# A nanobody against a YCII-related protein from Harpellales

The target was a YCII-related domain-containing protein from Harpellales, possibly a single domain of a longer chain.

Target sequence: MGEKTKKMFIAFIRDYTDSECLSRRMASLKPHLADVKKLMKSKVFHSGSVMLNDEGKLCGSIIYLNADSEQEVREIIEKDMFYKNNVWDKDSIIIQKVAIPRL

The site combined a helical stretch, two strand residues and neighbouring loops. The binder was a nanobody (VHH) of 124 residues, numbered sequentially along the chain rather than by an antibody scheme.

Starting design: EVQLVESGGGLVRAGGSLRLSCAASLRTRRIRILAVGWFRQDPGKEREFVAAISWDGSGTSYPDSVKGRFTISKDNARNAVYLQMNNLKPEDTAVYYCAVLALDKESGELDLYWGQGTQVTVSS

None of these binders was made or tested, and all structures and outcomes were computed. Each round applied replacements to the running best, initially the starting design.

## The face against the helix

Round 1 combined Val36Thr, Gly59Arg and Thr60Ser, and predicted affinity was severely compromised. Binder Val36 in CDR1 had grazed target Met26, while Gly59 and Thr60 in CDR2 had lain lightly against target Glu20 and Ser23. The variant had no reliable placement on the target. Arginine may have been too large for the glycine's spot, but no single replacement could be blamed.

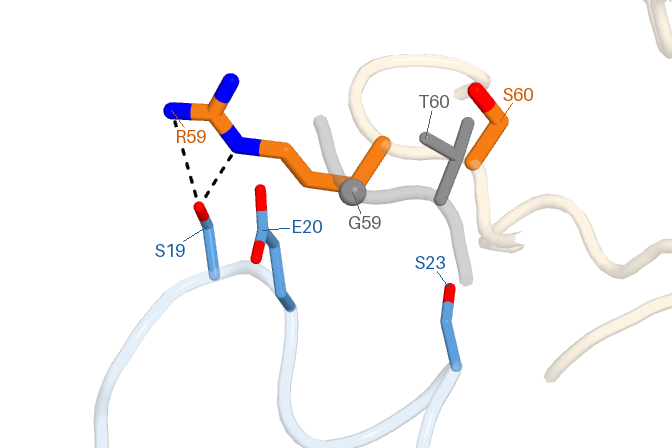
Gly59Arg and Thr60Ser beside target Ser19, Glu20 and Ser23, with old side chains gray, new ones orange and target residues blue. Only one of the repeated predictions is pictured each time, with dashes for its possible hydrogen bonds; only those that persist from model to model count as bonds in the text.

Round 2 brought Ala99Arg, Leu101Val and Leu112Ile into CDR3, giving a binder likely far looser than the running best. Binder Ala99 and Leu101 had brushed target Met26, and Leu112 had rested on target Leu29. No dependable binding pose emerged. A charged arginine seemed ill suited to this nonpolar patch, though either milder change could also have mattered.

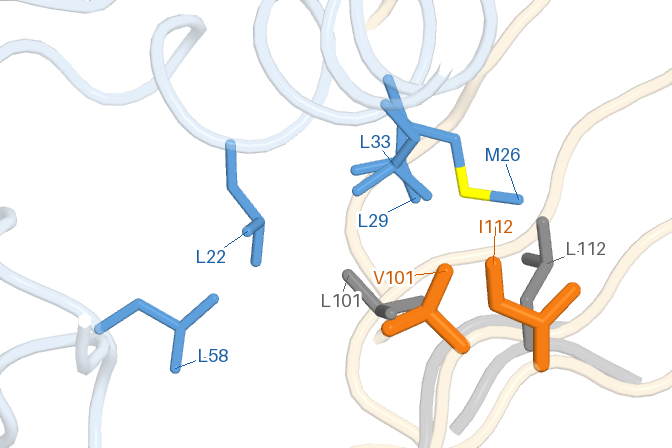
Leu101Val and Leu112Ile laid onto the earlier design's pose, with target Leu22, Met26, Leu29, Leu33 and Leu58.

With Gly37Lys in round 3, the modelled interface was much worse than that of the running best. The CDR1 glycine had just reached target Met26, and the lysine variant could not be placed with confidence. A long, charged side chain probably fitted poorly against the methionine.

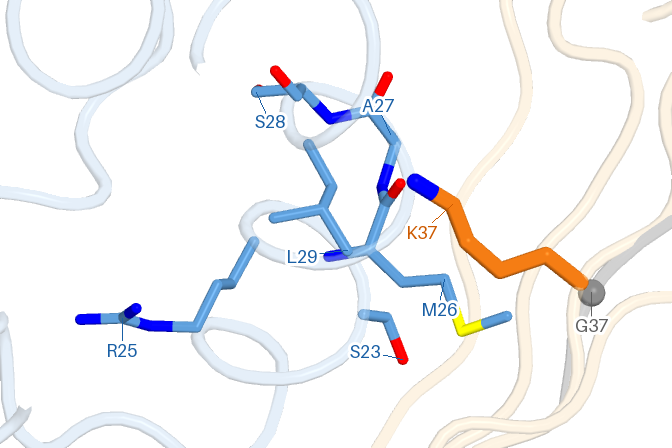
Gly37Lys laid onto the earlier design's pose, near target Met26, Ala27 and Leu29.

In round 4, Leu112Trp made the predicted interaction far weaker than in the running best. The binder's leucine had packed against target Leu29, whereas tryptophan left the pose uncertain. Both are hydrophobic, so the bulk and rigidity of the ring were the likelier problem.

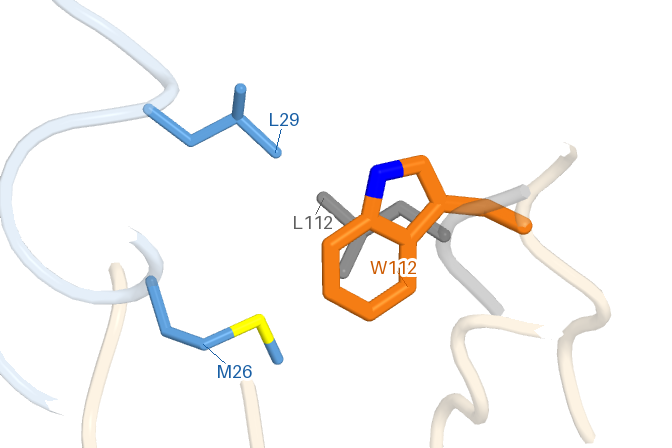
Leu112Trp beside target Met26 and Leu29.

## Around target Leu22 and Leu58

Round 5 paired Leu34Thr with Ala35Tyr in CDR1, and predicted affinity fell sharply. Binder Leu34 had leaned on target Leu58, and Ala35 had nestled against target Leu22 and Met26. No trustworthy complex resulted. Tyrosine may have overfilled the alanine's space, or threonine may have fallen short of the target.

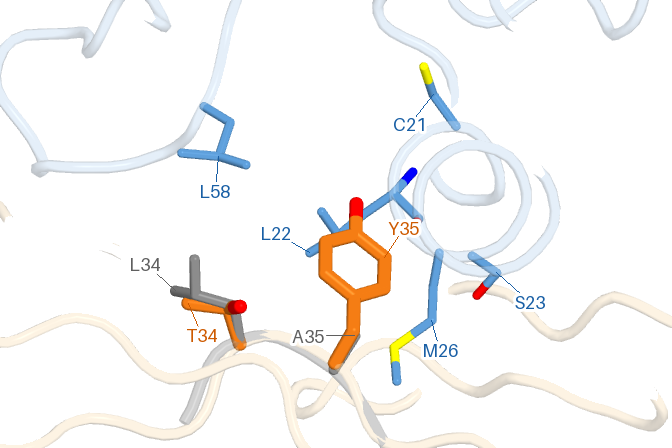
Ala35Tyr and Leu34Thr laid onto the earlier design's pose, with target Leu22, Met26 and Leu58.

Round 6 tried Leu101Val alone, and the binder was likely much looser than the running best. The leucine had made only glancing contact with target Leu22, Met26, Leu29 and Leu58, yet without it the pose was unresolved. It may have helped fill the space between these nonpolar residues, or held CDR3 in shape. This replacement could by itself have accounted for round 2.

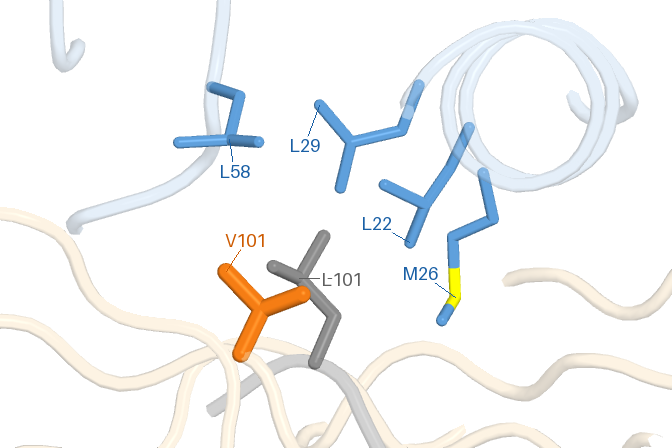
Leu101Val among target Leu22, Met26, Leu29 and Leu58.

With Leu34Gln in round 7, the modelled interface was far better than that of the running best. The glutamine kept the leucine's packing on target Leu58, reached target Leu22, and hydrogen-bonded to the backbone of target Gly56 and Leu58. Elsewhere, binder Ser61 gained a hydrogen bond to the backbone of target Arg24, while Ala35 lost its packing on Leu22. Glutamine probably suited the spot because its stem could lie on nonpolar side chains while its amide paired with the loop's backbone. Leu34Gln was carried forward.

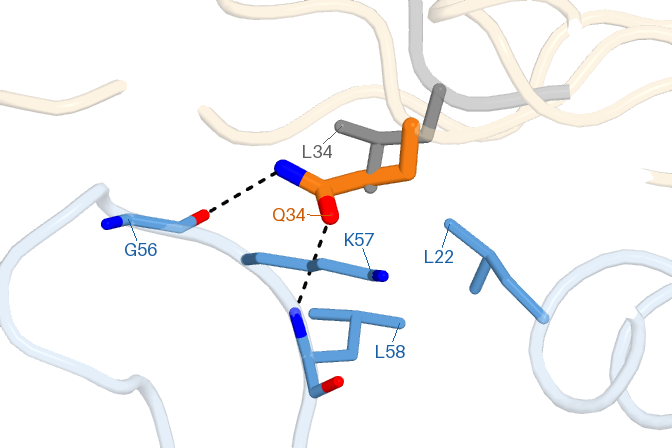
Leu34Gln with target Leu22, Gly56, Lys57 and Leu58.

## The target's loops and strand residues

In round 8, Asp56Asn left the predicted interaction about as strong as in the running best, and was not kept. The CDR2 aspartate had only skimmed target Lys57, and asparagine made no lasting contact. Binder Ser54 traded packing on target Leu22 for hydrogen bonds to the backbone of Ser19 and Ser23, and binder Leu112 lost its packing on target Leu29. The charge apparently contributed little at this stage.

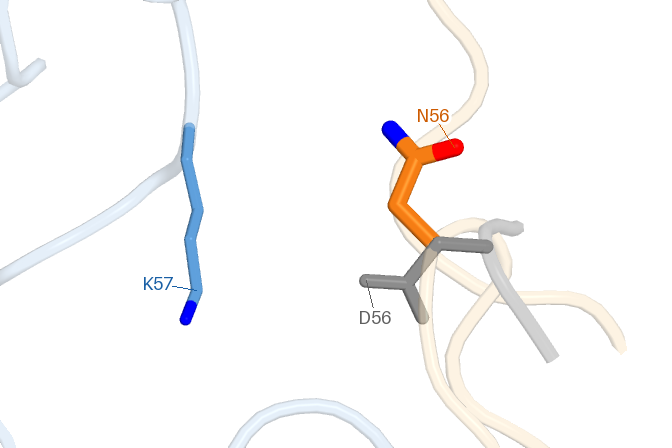
Asp56Asn near target Lys57.

Round 9 combined Arg32Tyr, Gly37Tyr and Thr60Leu, and predicted affinity was compromised. Binder Arg32 in CDR1 had hydrogen-bonded to the backbone of target Glu55 and packed on Gly56, but tyrosine held neither contact. Tyr37 gained packing on target Met26 and Leu29, and position 60 kept its backbone hydrogen bond to target Ser23. However, the pose shifted: binder Gln34 lost its bond to target Leu58, and Ala52 and Ser61 lost packing and a hydrogen bond, respectively, with Ser23. The added bulk may have displaced the binder.

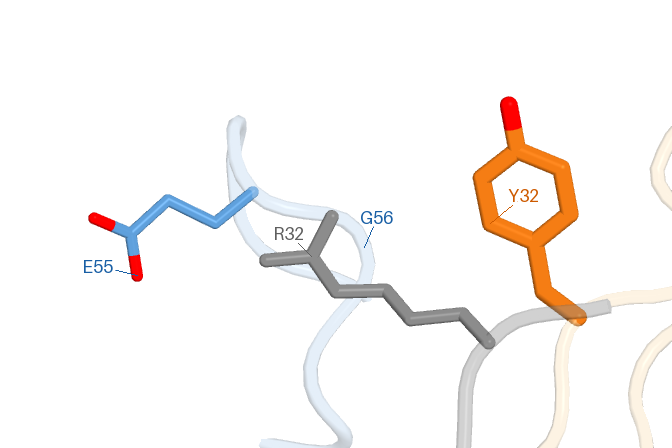
Arg32Tyr beside target Glu55 and Gly56.

Round 10 introduced Val36Ala, Leu103Val and Leu112Ile, giving a binder likely tighter than the running best. Ala36 grazed target Met26 as valine had, and Val103 in CDR3 kept the packing on the target's strand residue Leu52. Ile112 only brushed target Leu29, where leucine had packed on both Met26 and Leu29. Binder Arg32 and Gln34 gained packing on target Lys57, and Ala35 regained Leu22 as Ser54 lost it. The replaced residues' own contacts did not explain the gain, though the trimming may have let CDR1 settle closer. All three were carried forward.

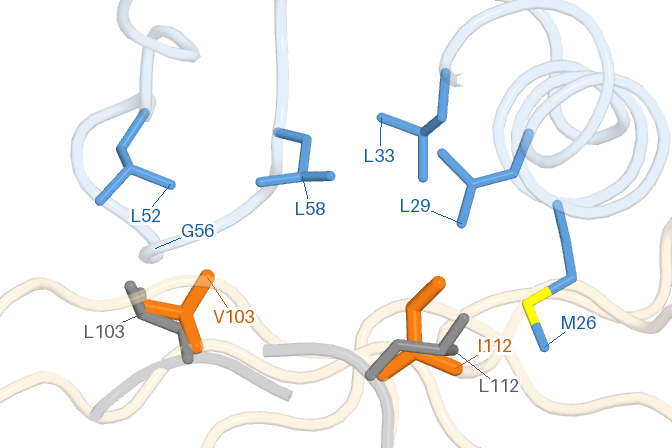
Leu103Val and Leu112Ile with target Met26, Leu29, Leu52 and Leu58.

## CDR2 and the start of the helix

With Ser54Val, Thr60Ile and Ala99Leu in round 11, the modelled interface was far worse than that of the running best. Binder Ser54 had hydrogen-bonded to the backbone of target Ser19 and Ser23, Thr60 had lightly touched Glu20 and Ser23, and Ala99 had grazed Met26. The variant found no convincing pose. Every replacement added nonpolar bulk, so crowding was plausible, although its source was unclear.

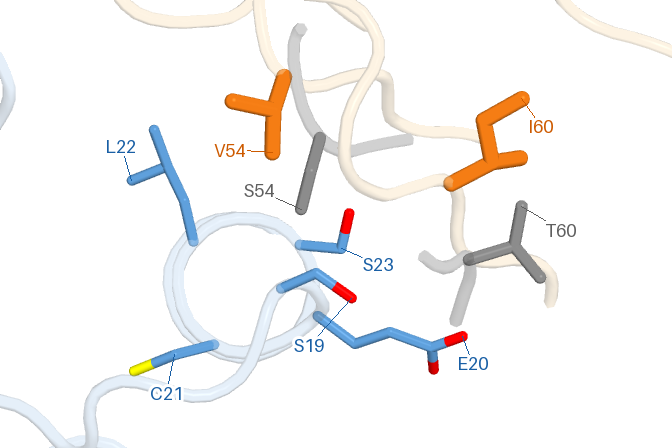
Ser54Val and Thr60Ile along target Ser19 to Ser23.

In round 12, Gly57Ser and Lys105Leu made the predicted interaction stronger than in the running best. Neither original residue had held a steady contact. Binder Ser57 packed on target Ser19 and hydrogen-bonded to its backbone, while Leu105 in CDR3 just reached target Leu52 and Gly56. Binder Gly59 also gained a backbone-to-backbone bond with Ser19, though Arg32 lost its packing on target Gly56 and Lys57. A small hydroxyl side chain seemed well matched to the backbone near the helix's start, but its effect was not separated from the leucine's. Both replacements were carried forward.

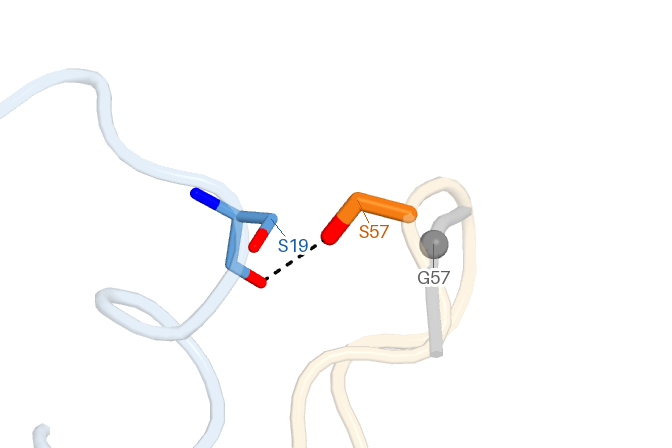
Gly57Ser beside target Ser19.

Round 13 paired Arg32Tyr with Gly59Glu, and predicted affinity dropped steeply. This time the tyrosine packed on target Glu55, Gly56 and Lys57, a loop that arginine was by then only brushing. Glu59 packed on target Ser19 and Glu20, but lacked the glycine's backbone bond and put a negative charge close to Glu20. Binder Ala35 lost its packing on target Leu22, and framework Glu46 and Arg47 lost their packing and hydrogen bond with target Lys30. Charge repulsion and the lost bonds may have outweighed the new packing.

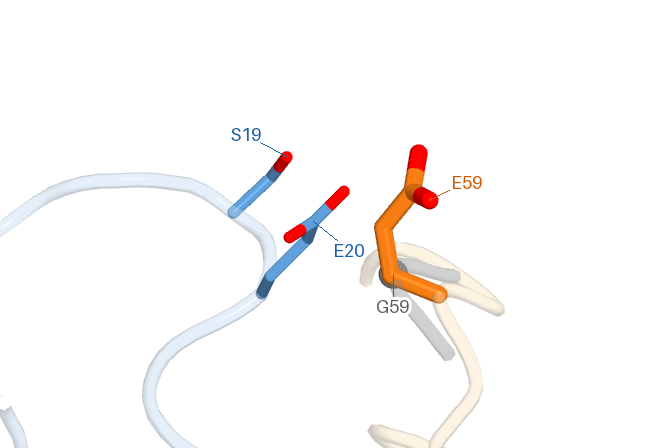
Gly59Glu beside target Ser19 and Glu20.

Round 14 combined Asp56Tyr with Gly59Glu, and the binder was likely looser than the running best. Binder Asp56 had by now formed a salt bridge with target Lys57, which tyrosine exchanged for packing on Leu22 and Lys57. Glu59 again replaced the backbone bond with packing on target Ser19 and Glu20. Binder Ser54 lost both hydrogen bonds, and Ala35 lost its packing on Leu22. Every variant that replaced Gly59 had fared worse, suggesting a need for glycine, although it was never changed alone.

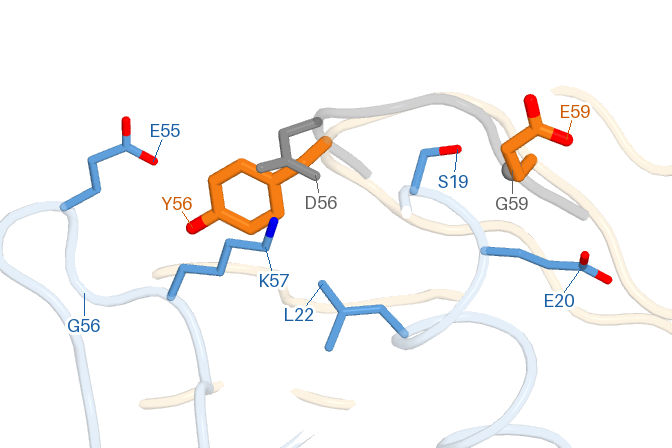
Gly59Glu and Asp56Tyr with target Ser19, Glu20, Leu22 and Lys57.

With Ser54Arg, Ser57Gly and Ile112Asn in round 15, the modelled interface was much worse than that of the running best. The replacements removed both serines that bonded to the backbone of target Ser19, and put a polar amide at a position facing target Met26 and Leu29. No reliable pose remained. Earlier designs had docked with glycine at 57, which made the bulky arginine or the asparagine the likelier cause.

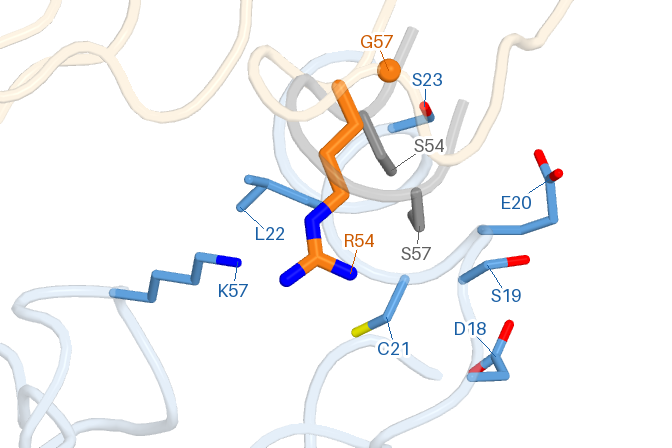
Ser54Arg and Ser57Gly near target Ser19, Leu22, Ser23 and Lys57.

In round 16, Arg29Pro, Ser54Ala and Glu109Thr made the predicted interaction neither clearly stronger nor weaker than in the running best, and were not kept. Binder positions 29 and 109 had no stable target contact before or after. Ala54 gave up the serine's hydrogen bonds and only grazed target Ser19, Leu22 and Ser23. Together with the valine and arginine variants, this suggested that small size mattered more at 54 than the hydroxyl did.

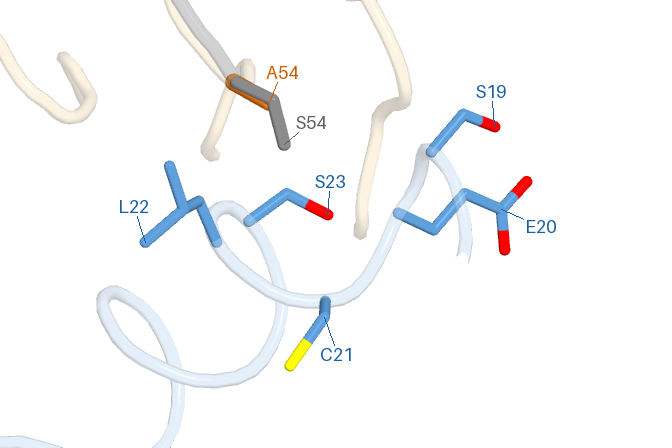
Ser54Ala along target Ser19 to Ser23.

## The whole interface

The best design overall came from round 12 and carried Leu34Gln, Val36Ala, Gly57Ser, Leu103Val, Lys105Leu and Leu112Ile. It was predicted to bind far better than the starting design, with a confidently modelled interface.

Final design: EVQLVESGGGLVRAGGSLRLSCAASLRTRRIRIQAAGWFRQDPGKEREFVAAISWDSSGTSYPDSVKGRFTISKDNARNAVYLQMNNLKPEDTAVYYCAVLAVDLESGELDIYWGQGTQVTVSS

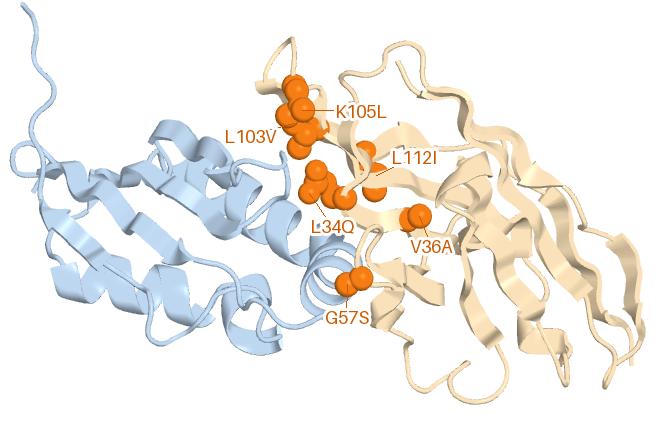
The final complex, with the target pale blue, the binder pale orange and side chains that differ from the start as orange spheres.

## What the target wanted from a binder

The predictions favored glutamine at binder position 34, the only gain traced to a single replacement, where it joined packing on target Leu58 with hydrogen bonds to the loop's backbone. Near target Ser19 and Ser23, they favored small CDR2 residues: serine or alanine at 54, glycine at 59, and hydrogen-bonding serines at 57 and 61.

Nonpolar side chains covered the rest of the core in the model. Binder Ala35, Ala52 and framework Phe39 met target Met26, framework Phe49 met Ala27, Val103 met Leu52, and Leu110 met Val50 and Leu58. The predictions also favored leucine at 101, despite its light contacts, and leucine or isoleucine at 112. At the edges, binder Asp56 and Glu46 formed salt bridges with target Lys57 and Lys30, though neither was shown to be essential.

The clearest replacements to avoid, each predicted to be very damaging alone, were Gly37Lys, Leu101Val and Leu112Trp. Combined replacements also argued, less firmly, against an acidic residue facing target Glu20 and against added bulk at binder positions 35, 37, 54, 59, 60 and 99.